Side-chain recognition between a minibinder and a clam calcium-binding protein

The target was a sarcoplasmic calcium-binding protein-like sequence from the clam Ruditapes philippinarum, possibly one domain of the full protein.

Target sequence: MPSDYLVSKWKMWFKCLDVKHDGKIAKADMDAADSTFVHLHHIEAEPRKVILKQLAEWWDEYIFHHKPGPLSEQDFVDNLNRELQAGKEAFKQRMTVCMKTIFDILNISHEGSMTQNEFVIAFRSSAHENLKLDSDFFYSYNPVDGKVPVQKICDSWVQFTTCEDSSLKDVVKEAFEAGV

Starting binder, 66 residues: PRPGDLTPEERRALERYFARRKAARERGDEDFEDNDSGYSPEERAYFRRLLRKYLRQRYREYYGDQ

Co-folded model of the target and the binder:
């Protein structure tokens, strides 16, 4: 059984993915986020279609679980809890692959480290439009030469989605509490 | 050109890959477009690597050399 602390973080993630702010995660939220991402990066033609396909596959695998949606908040929590109850270590491994997959796509430069621009666009794409808060979140990772390793970001999101120890600092949770 | 940038040969290979995908889509061949049927797993990994090189160069073009 997941702790209330972990469930509260899953609900923050749900709110992040509810791009249309209508209490549901639907294909329209995916379409809006993905379309904005490729638009803000000026990606067109066949590269655009390939990237949209990669993004859609991530949503299908990790968010929709091969169902058409829409997902309520409870549906989203139930999906994650089902995976957690199947095994804690397997769940952590699945979230590790989930986060590596999406952040490798969002790291559109494919240099293995994200710039502020890449990071901010990733959150703008999901309707997190307060650019100062998005930038503050980026800087909470203590960039080196203006970049943050993708692995550092992935590790923080794996902690966010899997760790039940409320005494440990959680960078992602803190960013959402600040209003990201 | 920088190490890891697309070579002319790699660019041509990627352009042929895109042309085949576009042609398949225009024919309605959803199996080819959806799963790159006709390519081995090794070939799919190769084209994914080429796409990443392309995107890296394009990012630099839009935002300058960071």
């Amino acid at each position: 059984m997941p702790s209330d602390y972990l469930v509260s973080k899953w609900k923050m993630w749900f709110k992040c993915l509810d791009v249309k702010h209508d209490g549901k995660i639907a294909k329209a939220d995916m379409d809006a986020a993905d379309s904005t991402f490729v638009h803000l990066h000026h990606i067109e033609a066949e590269p655009r279609k390939v990237i949209l396909k990669q993004l859609a596959e991530w949503w299908d695998e990790y968010i929709f679980h091969h169902k058409p949606g829409p997902l309520s908040e409870q549906d989203f929590v139930d999906n994650l809890n089902r995976e957690l109850q199947a095994g804690k270590e397997a769940f952590k491994q699945r979230m590790t692959v989930c986060m590596k997959t999406i952040f490798d796509i969002l790291n559109i430069s494919h240099e293995g480290s994200m710039t502020q621009n890449e990071f901010v666009i990733a959150f703008r794409s999901s309707a997190h439009e307060n650019l100062k808060l998005d930038s503050d979140f980026f800087y909470s990772y203590n960039p080196v030469d203006g970049k943050v390793p993708v692995q550092k970001i992935c590790d923080s999101w794996v902690q966010f989605t899997t760790c039940e120890d409320s005494s440990l600092k959680d960078v992602v949770k803190e960013a959402f509490e600040a209003g990201v | 050109p920088r190490p890891g940038d697309l070579t002319p040969e790699e660019r041509r290979a990627l352009e042929r890959y895109f042309a085949r995908r576009k042609a398949a889509r225009e024919r309605g061949d959803e199996d080819f477009e959806d799963n790159d049927s006709g390519y081995s797993p090794e070939e799919r990994a190769y084209f994914r690597r080429l796409l990443r090189k392309y995107l890296r160069q394009r990012y630099r073009e839009y935002y300058g050399d960071q």

The site had two parts. Target residues 41 to 54 offered a nonpolar patch of Pro47, Val50 and Ile51, bordered by the charges of Glu46, Lys49 and Lys53. Target residues 104 to 118 included a loop bearing Ile108, Ser109 and His110 among several polar and acidic side chains. The binder's first helix lay against the first part, and its second helix spanned both. All structures and binding outcomes described here were computed, and none was measured. Below, target residues are labelled as such, and all others belong to the binder.

1. Mutating phenylalanine 18 to histidine, leucine 55 to valine and tyrosine 63 to leucine was predicted to weaken binding greatly relative to the starting design. In the first helix, Phe18 had rested on target Glu46, Pro47 and Val50. In the second, Leu55 had bridged target Ile51, Ile108 and His110, and Tyr63 had touched target Asn117. Lost nonpolar surface was a plausible cause, but the mutant could not be placed reliably on the target.

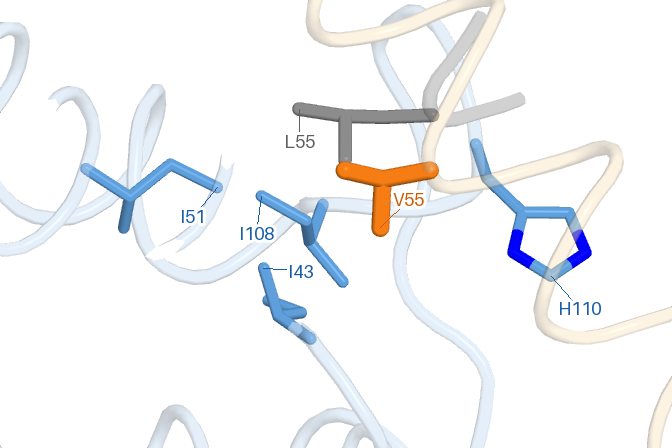
Leucine 55 to valine near target Ile51, Ile108 and His110, with the old side chain gray, the new one orange and target residues blue. The close-ups each come from a single predicted structure, whose polar contacts are dashed; the text counts only contacts that most of the models share.

2. With arginine 25 changed to glutamate and tyrosine 59 to asparagine, predicted affinity fell. Position 25, in the first helix, traded a salt bridge to target Glu46 for one to target Lys49, leaving two acids close together. Tyr59, in the second helix, had contacted target Ile108, Ser109 and Glu118 and hydrogen-bonded to target Thr115 and Asn117. The shorter asparagine reached only the serine.

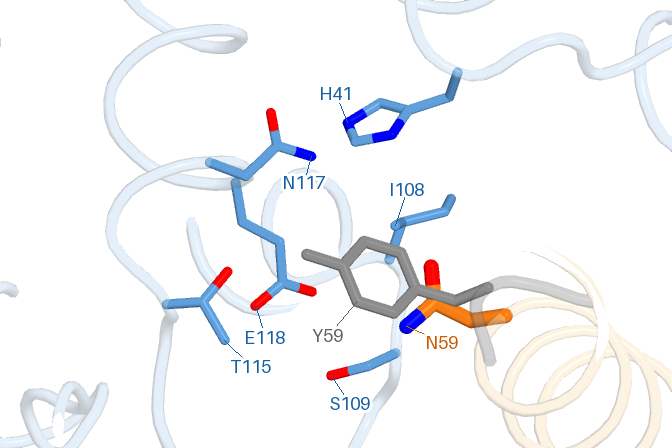
Tyrosine 59 to asparagine, with target Ser109, Thr115 and Asn117.

3. A mutant combining leucine 51 to phenylalanine with tyrosine 59 to leucine was predicted to bind worse. Phe51 extended the second helix's contact from target Val50 to target Pro47 and Ile51. Leu59 still met target Ile108 and Ser109, but it could not make the tyrosine's hydrogen bonds, a loss that may have outweighed the added packing.

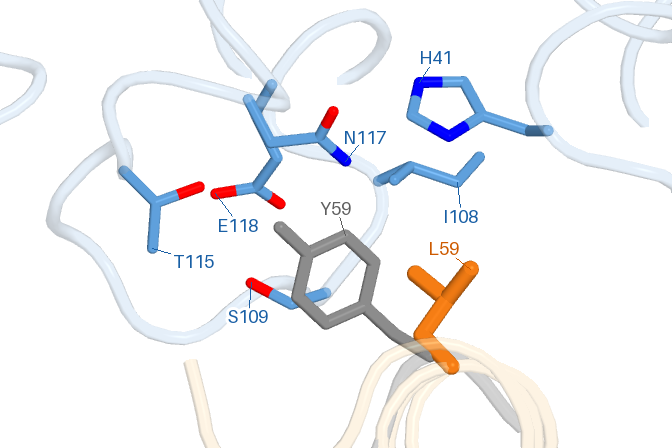
Tyrosine 59 to leucine, with target Ile108, Ser109, Thr115 and Asn117.

4. Together, phenylalanine 18 to lysine, arginine 25 to methionine and tyrosine 62 to isoleucine were predicted to be strongly deleterious. No dependable model of the complex emerged. Judging from the old contacts, the mutations put a charge beside the nonpolar patch, removed a partner of target Glu46 and took away the ring that had lain against target His42.

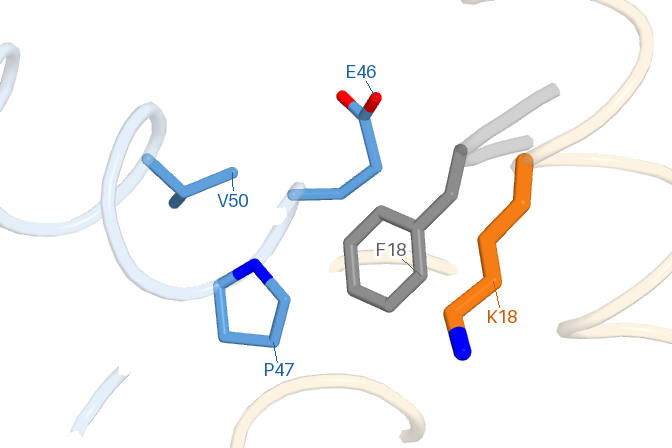
Phenylalanine 18 to lysine, with target Glu46, Pro47 and Val50.

5. On changing arginine 25 to tyrosine, leucine 55 to alanine and tyrosine 62 to tryptophan, predicted affinity decreased sharply. The binder's placement was again uncertain, so the new contacts were unknown. Tyrosine lacked the charge to pair with target Glu46, and alanine was probably too small to span the site as Leu55 had.

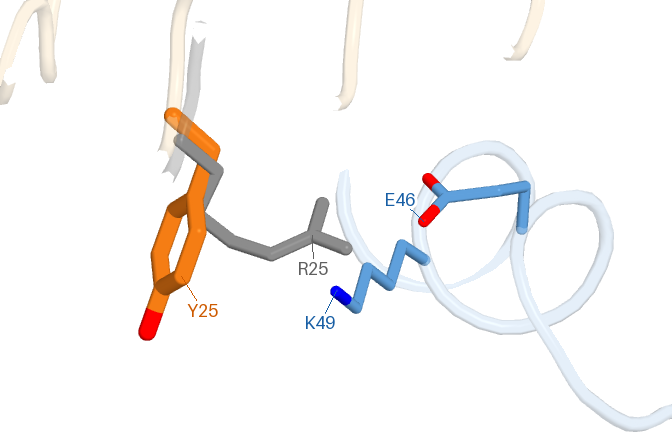
Arginine 25 to tyrosine, with target Glu46 and Lys49.

6. The mutant carrying leucine 51 to threonine, leucine 55 to valine and arginine 56 to tyrosine was predicted to bind much worse. Thr51 touched more of the nonpolar patch, but Val55 gave up target Ile51 and His110 while gaining target Ile43. Tyr56 lost target Glu111, and Arg58 lost its hydrogen bond to the backbone of target His42. Two beta-branched residues, generally poorer helix formers than leucine, may also have unsettled the second helix.

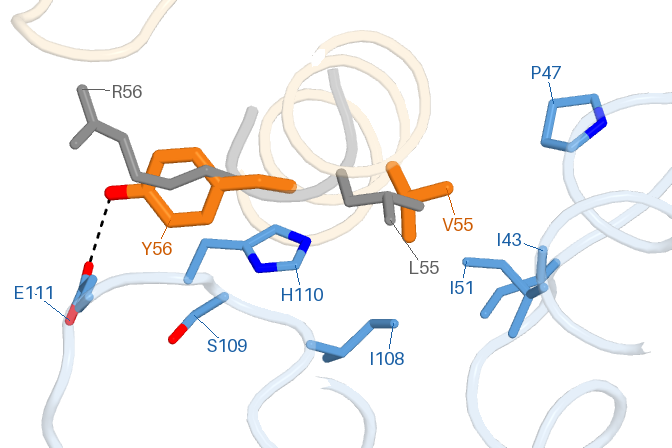
Leucine 55 to valine and arginine 56 to tyrosine, with target Ile43, Ile51, His110 and Glu111.

7. Asparagine 35 to glutamate, paired with arginine 60 to histidine, was predicted to strengthen binding. Neither original residue had made a lasting target contact, nor did Glu35 in the loop, but His60 in the second helix hydrogen-bonded to target Glu111. Arg21 also gained a salt bridge to target Glu46, while Asp34 lost a backbone hydrogen bond to target Lys53. The new polar contacts probably helped, although neither mutation was tested alone. This mutant became the running best.

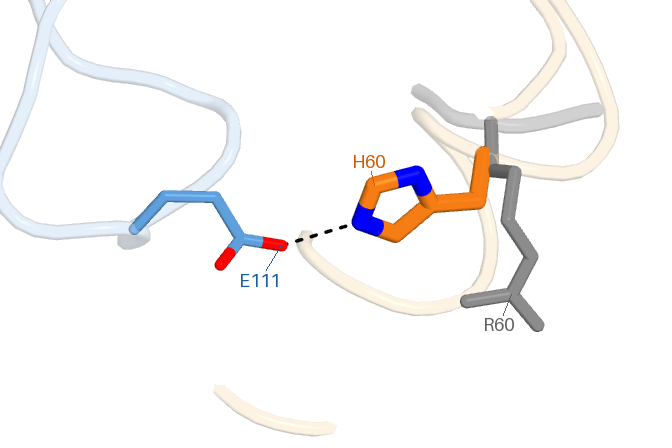
Arginine 60 to histidine, with target Glu111.

8. Lysine 22 to tyrosine and arginine 25 to glutamate were predicted to weaken the new running best's binding severely. Tyr22 leaned on target Glu46, which the lysine had only grazed. Glu25 paired with target Lys49 but sat near that same acid. Removing two positive charges there and adding a negative one likely turned attraction into repulsion.

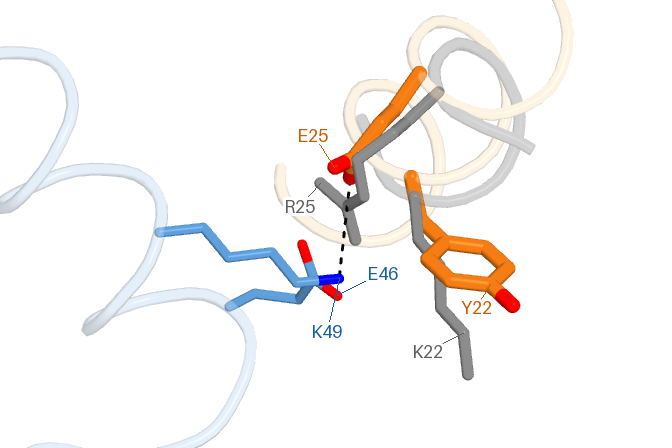
Arginine 25 to glutamate and lysine 22 to tyrosine, with target Glu46 and Lys49.

9. After mutation of arginine 21 to lysine, arginine 52 to lysine and leucine 55 to valine, predicted affinity decreased. Lys21 kept target Val50 but lost the salt bridge to target Glu46, and position 52 shifted from target His110 to target Ile108. Val55 again let go of target Ile51 and His110. Preserving charge and nonpolar character was apparently not enough when reach and shape changed.

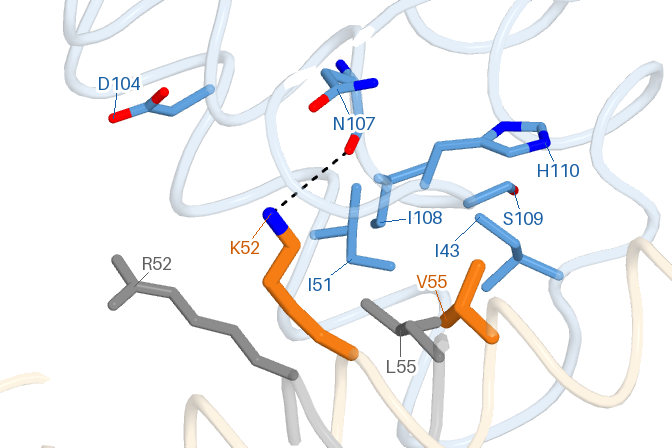
Leucine 55 to valine and arginine 52 to lysine, with target Ile43, Ile51, Ile108 and His110.

10. Phenylalanine 18 to isoleucine with tyrosine 59 to glutamate was predicted to be highly deleterious. Ile18 retained contact with target Glu46 and Pro47. Glu59 found a hydrogen bond to target His41, but forfeited those to target Thr115 and Asn117 and brought its charge close to target Glu118. The contacts thus suggested that an acid suited this spot poorly.

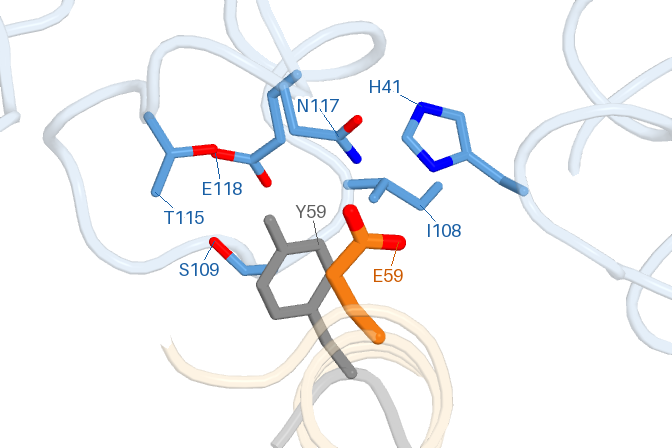
Tyrosine 59 to glutamate, with target His41, Thr115, Asn117 and Glu118.

11. With glutamate 15 changed to asparagine, arginine 52 to lysine and tyrosine 62 to arginine, predicted affinity rose. Lys52 stayed against target His110 and added a salt bridge to target Asp104. Arg62 met target His42 as the tyrosine had, and position 15 still had no steady partner. The bridge was the most visible gain, though it had not formed in mutant 9 and could not be given sole credit. All three mutations were carried into the running best.

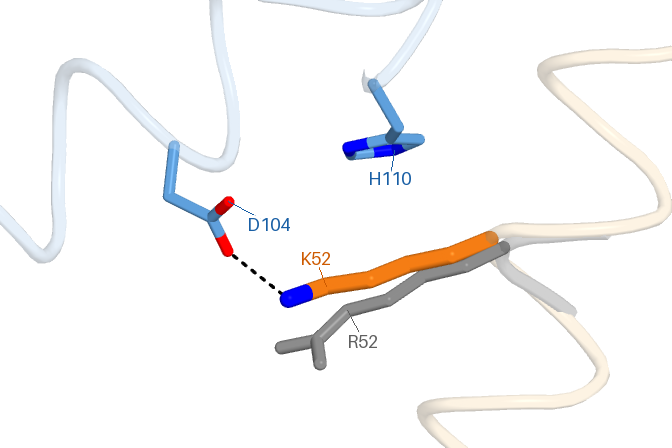
Arginine 52 to lysine, with target Asp104 and His110.

12. A mutant with phenylalanine 18 to methionine, arginine 25 to aspartate and aspartate 31 to glutamate was predicted to bind far worse than that running best. Met18 lost target Pro47 and Val50, suggesting that a flexible chain covered the patch less well than a ring. Asp25 paired with target Lys49, and target Glu46 lost its bridges to both positions 21 and 25. Loop position 31 had no persistent contact before or after.

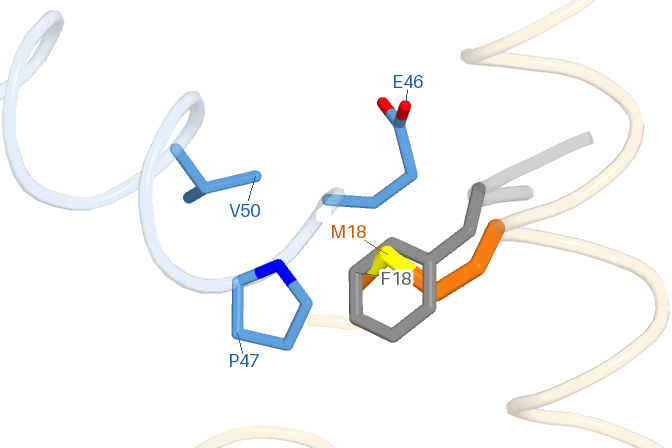
Phenylalanine 18 to methionine, with target Glu46, Pro47 and Val50.

13. When only phenylalanine 18 to methionine and arginine 25 to aspartate were introduced, predicted affinity also fell steeply. Met18 again touched only target Glu46, and Asp25 lay near that acid while bridging to target Lys49. This pair was therefore sufficient for a large loss without the mutation at position 31.

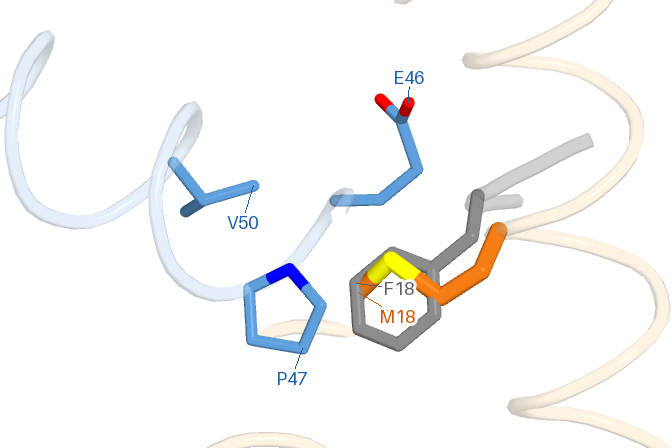
Phenylalanine 18 to methionine beside target Glu46, Pro47 and Val50.

14. Arginine 25 to aspartate, aspartate 29 to glutamine and arginine 48 to methionine were jointly predicted to be deleterious. Position 25 again switched to target Lys49, while loop position 29 remained without a steady partner. In the second helix, Met48 exchanged a salt bridge with target Asp104 for contact with target Val50. The loss was smaller than in mutant 13, hinting that keeping Phe18 mattered.

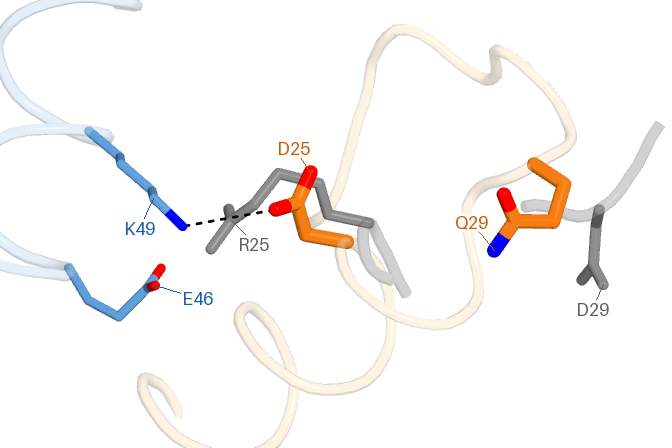
Arginine 25 to aspartate and aspartate 29 to glutamine, with target Glu46 and Lys49.

15. Changing arginine 25 to lysine, aspartate 36 to asparagine and arginine 56 to phenylalanine was predicted to weaken binding greatly. Lys25, despite its charge, no longer held target Glu46, and neutral Asn36 lost the loop's pairing with target Lys53. Phe56 lay against target Ser109, His110 and Glu111 but could not reproduce the arginine's salt bridge to that glutamate. Aromatic packing apparently did not repay the lost charge pairs.

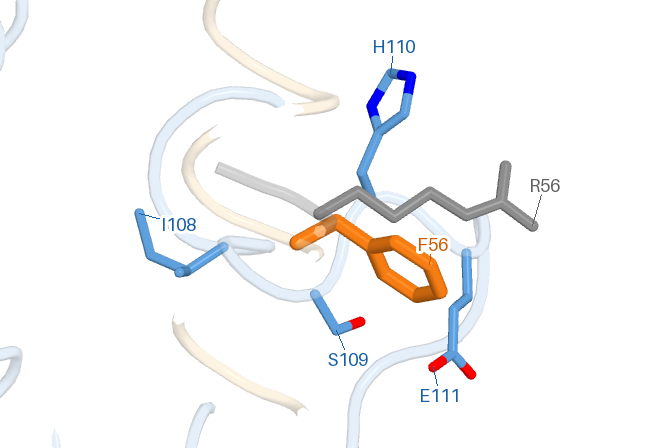
Arginine 56 to phenylalanine, with target Ser109, His110 and Glu111.

Mutant 11 was the best design overall, with a confidently modelled interface and higher predicted affinity than the start. It carried glutamate 15 to asparagine, asparagine 35 to glutamate, arginine 52 to lysine, arginine 60 to histidine and tyrosine 62 to arginine.

Final sequence: PRPGDLTPEERRALNRYFARRKAARERGDEDFEDEDSGYSPEERAYFRRLLKKYLRQRYHERYGDQ

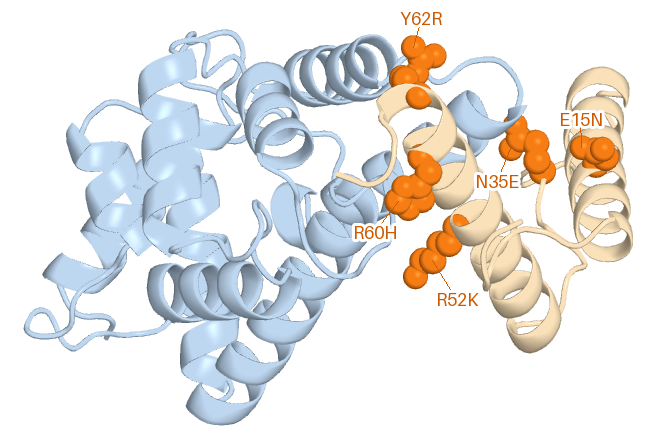
The final complex, with the target pale blue, the binder pale orange and side chains that differ from the start as orange spheres.

Because every mutant combined mutations, preferences at single positions remained inferences. The predictions favored an aromatic ring at 18 over target Pro47 and Val50, a leucine at 55 spanning target Ile51 and His110, and a tyrosine at 59 that both packed and hydrogen-bonded to target Thr115 and Asn117. Around these they favored complementary polar groups: Arg21 and Arg25 for target Glu46, Asp36 for target Lys53, Arg48 and Lys52 for target Asp104, and Arg56 and His60 for target Glu111. They disfavored smaller side chains at 18, 55 and 59, acids at 25 or 59, and the exchange of salt bridges for nonpolar contact.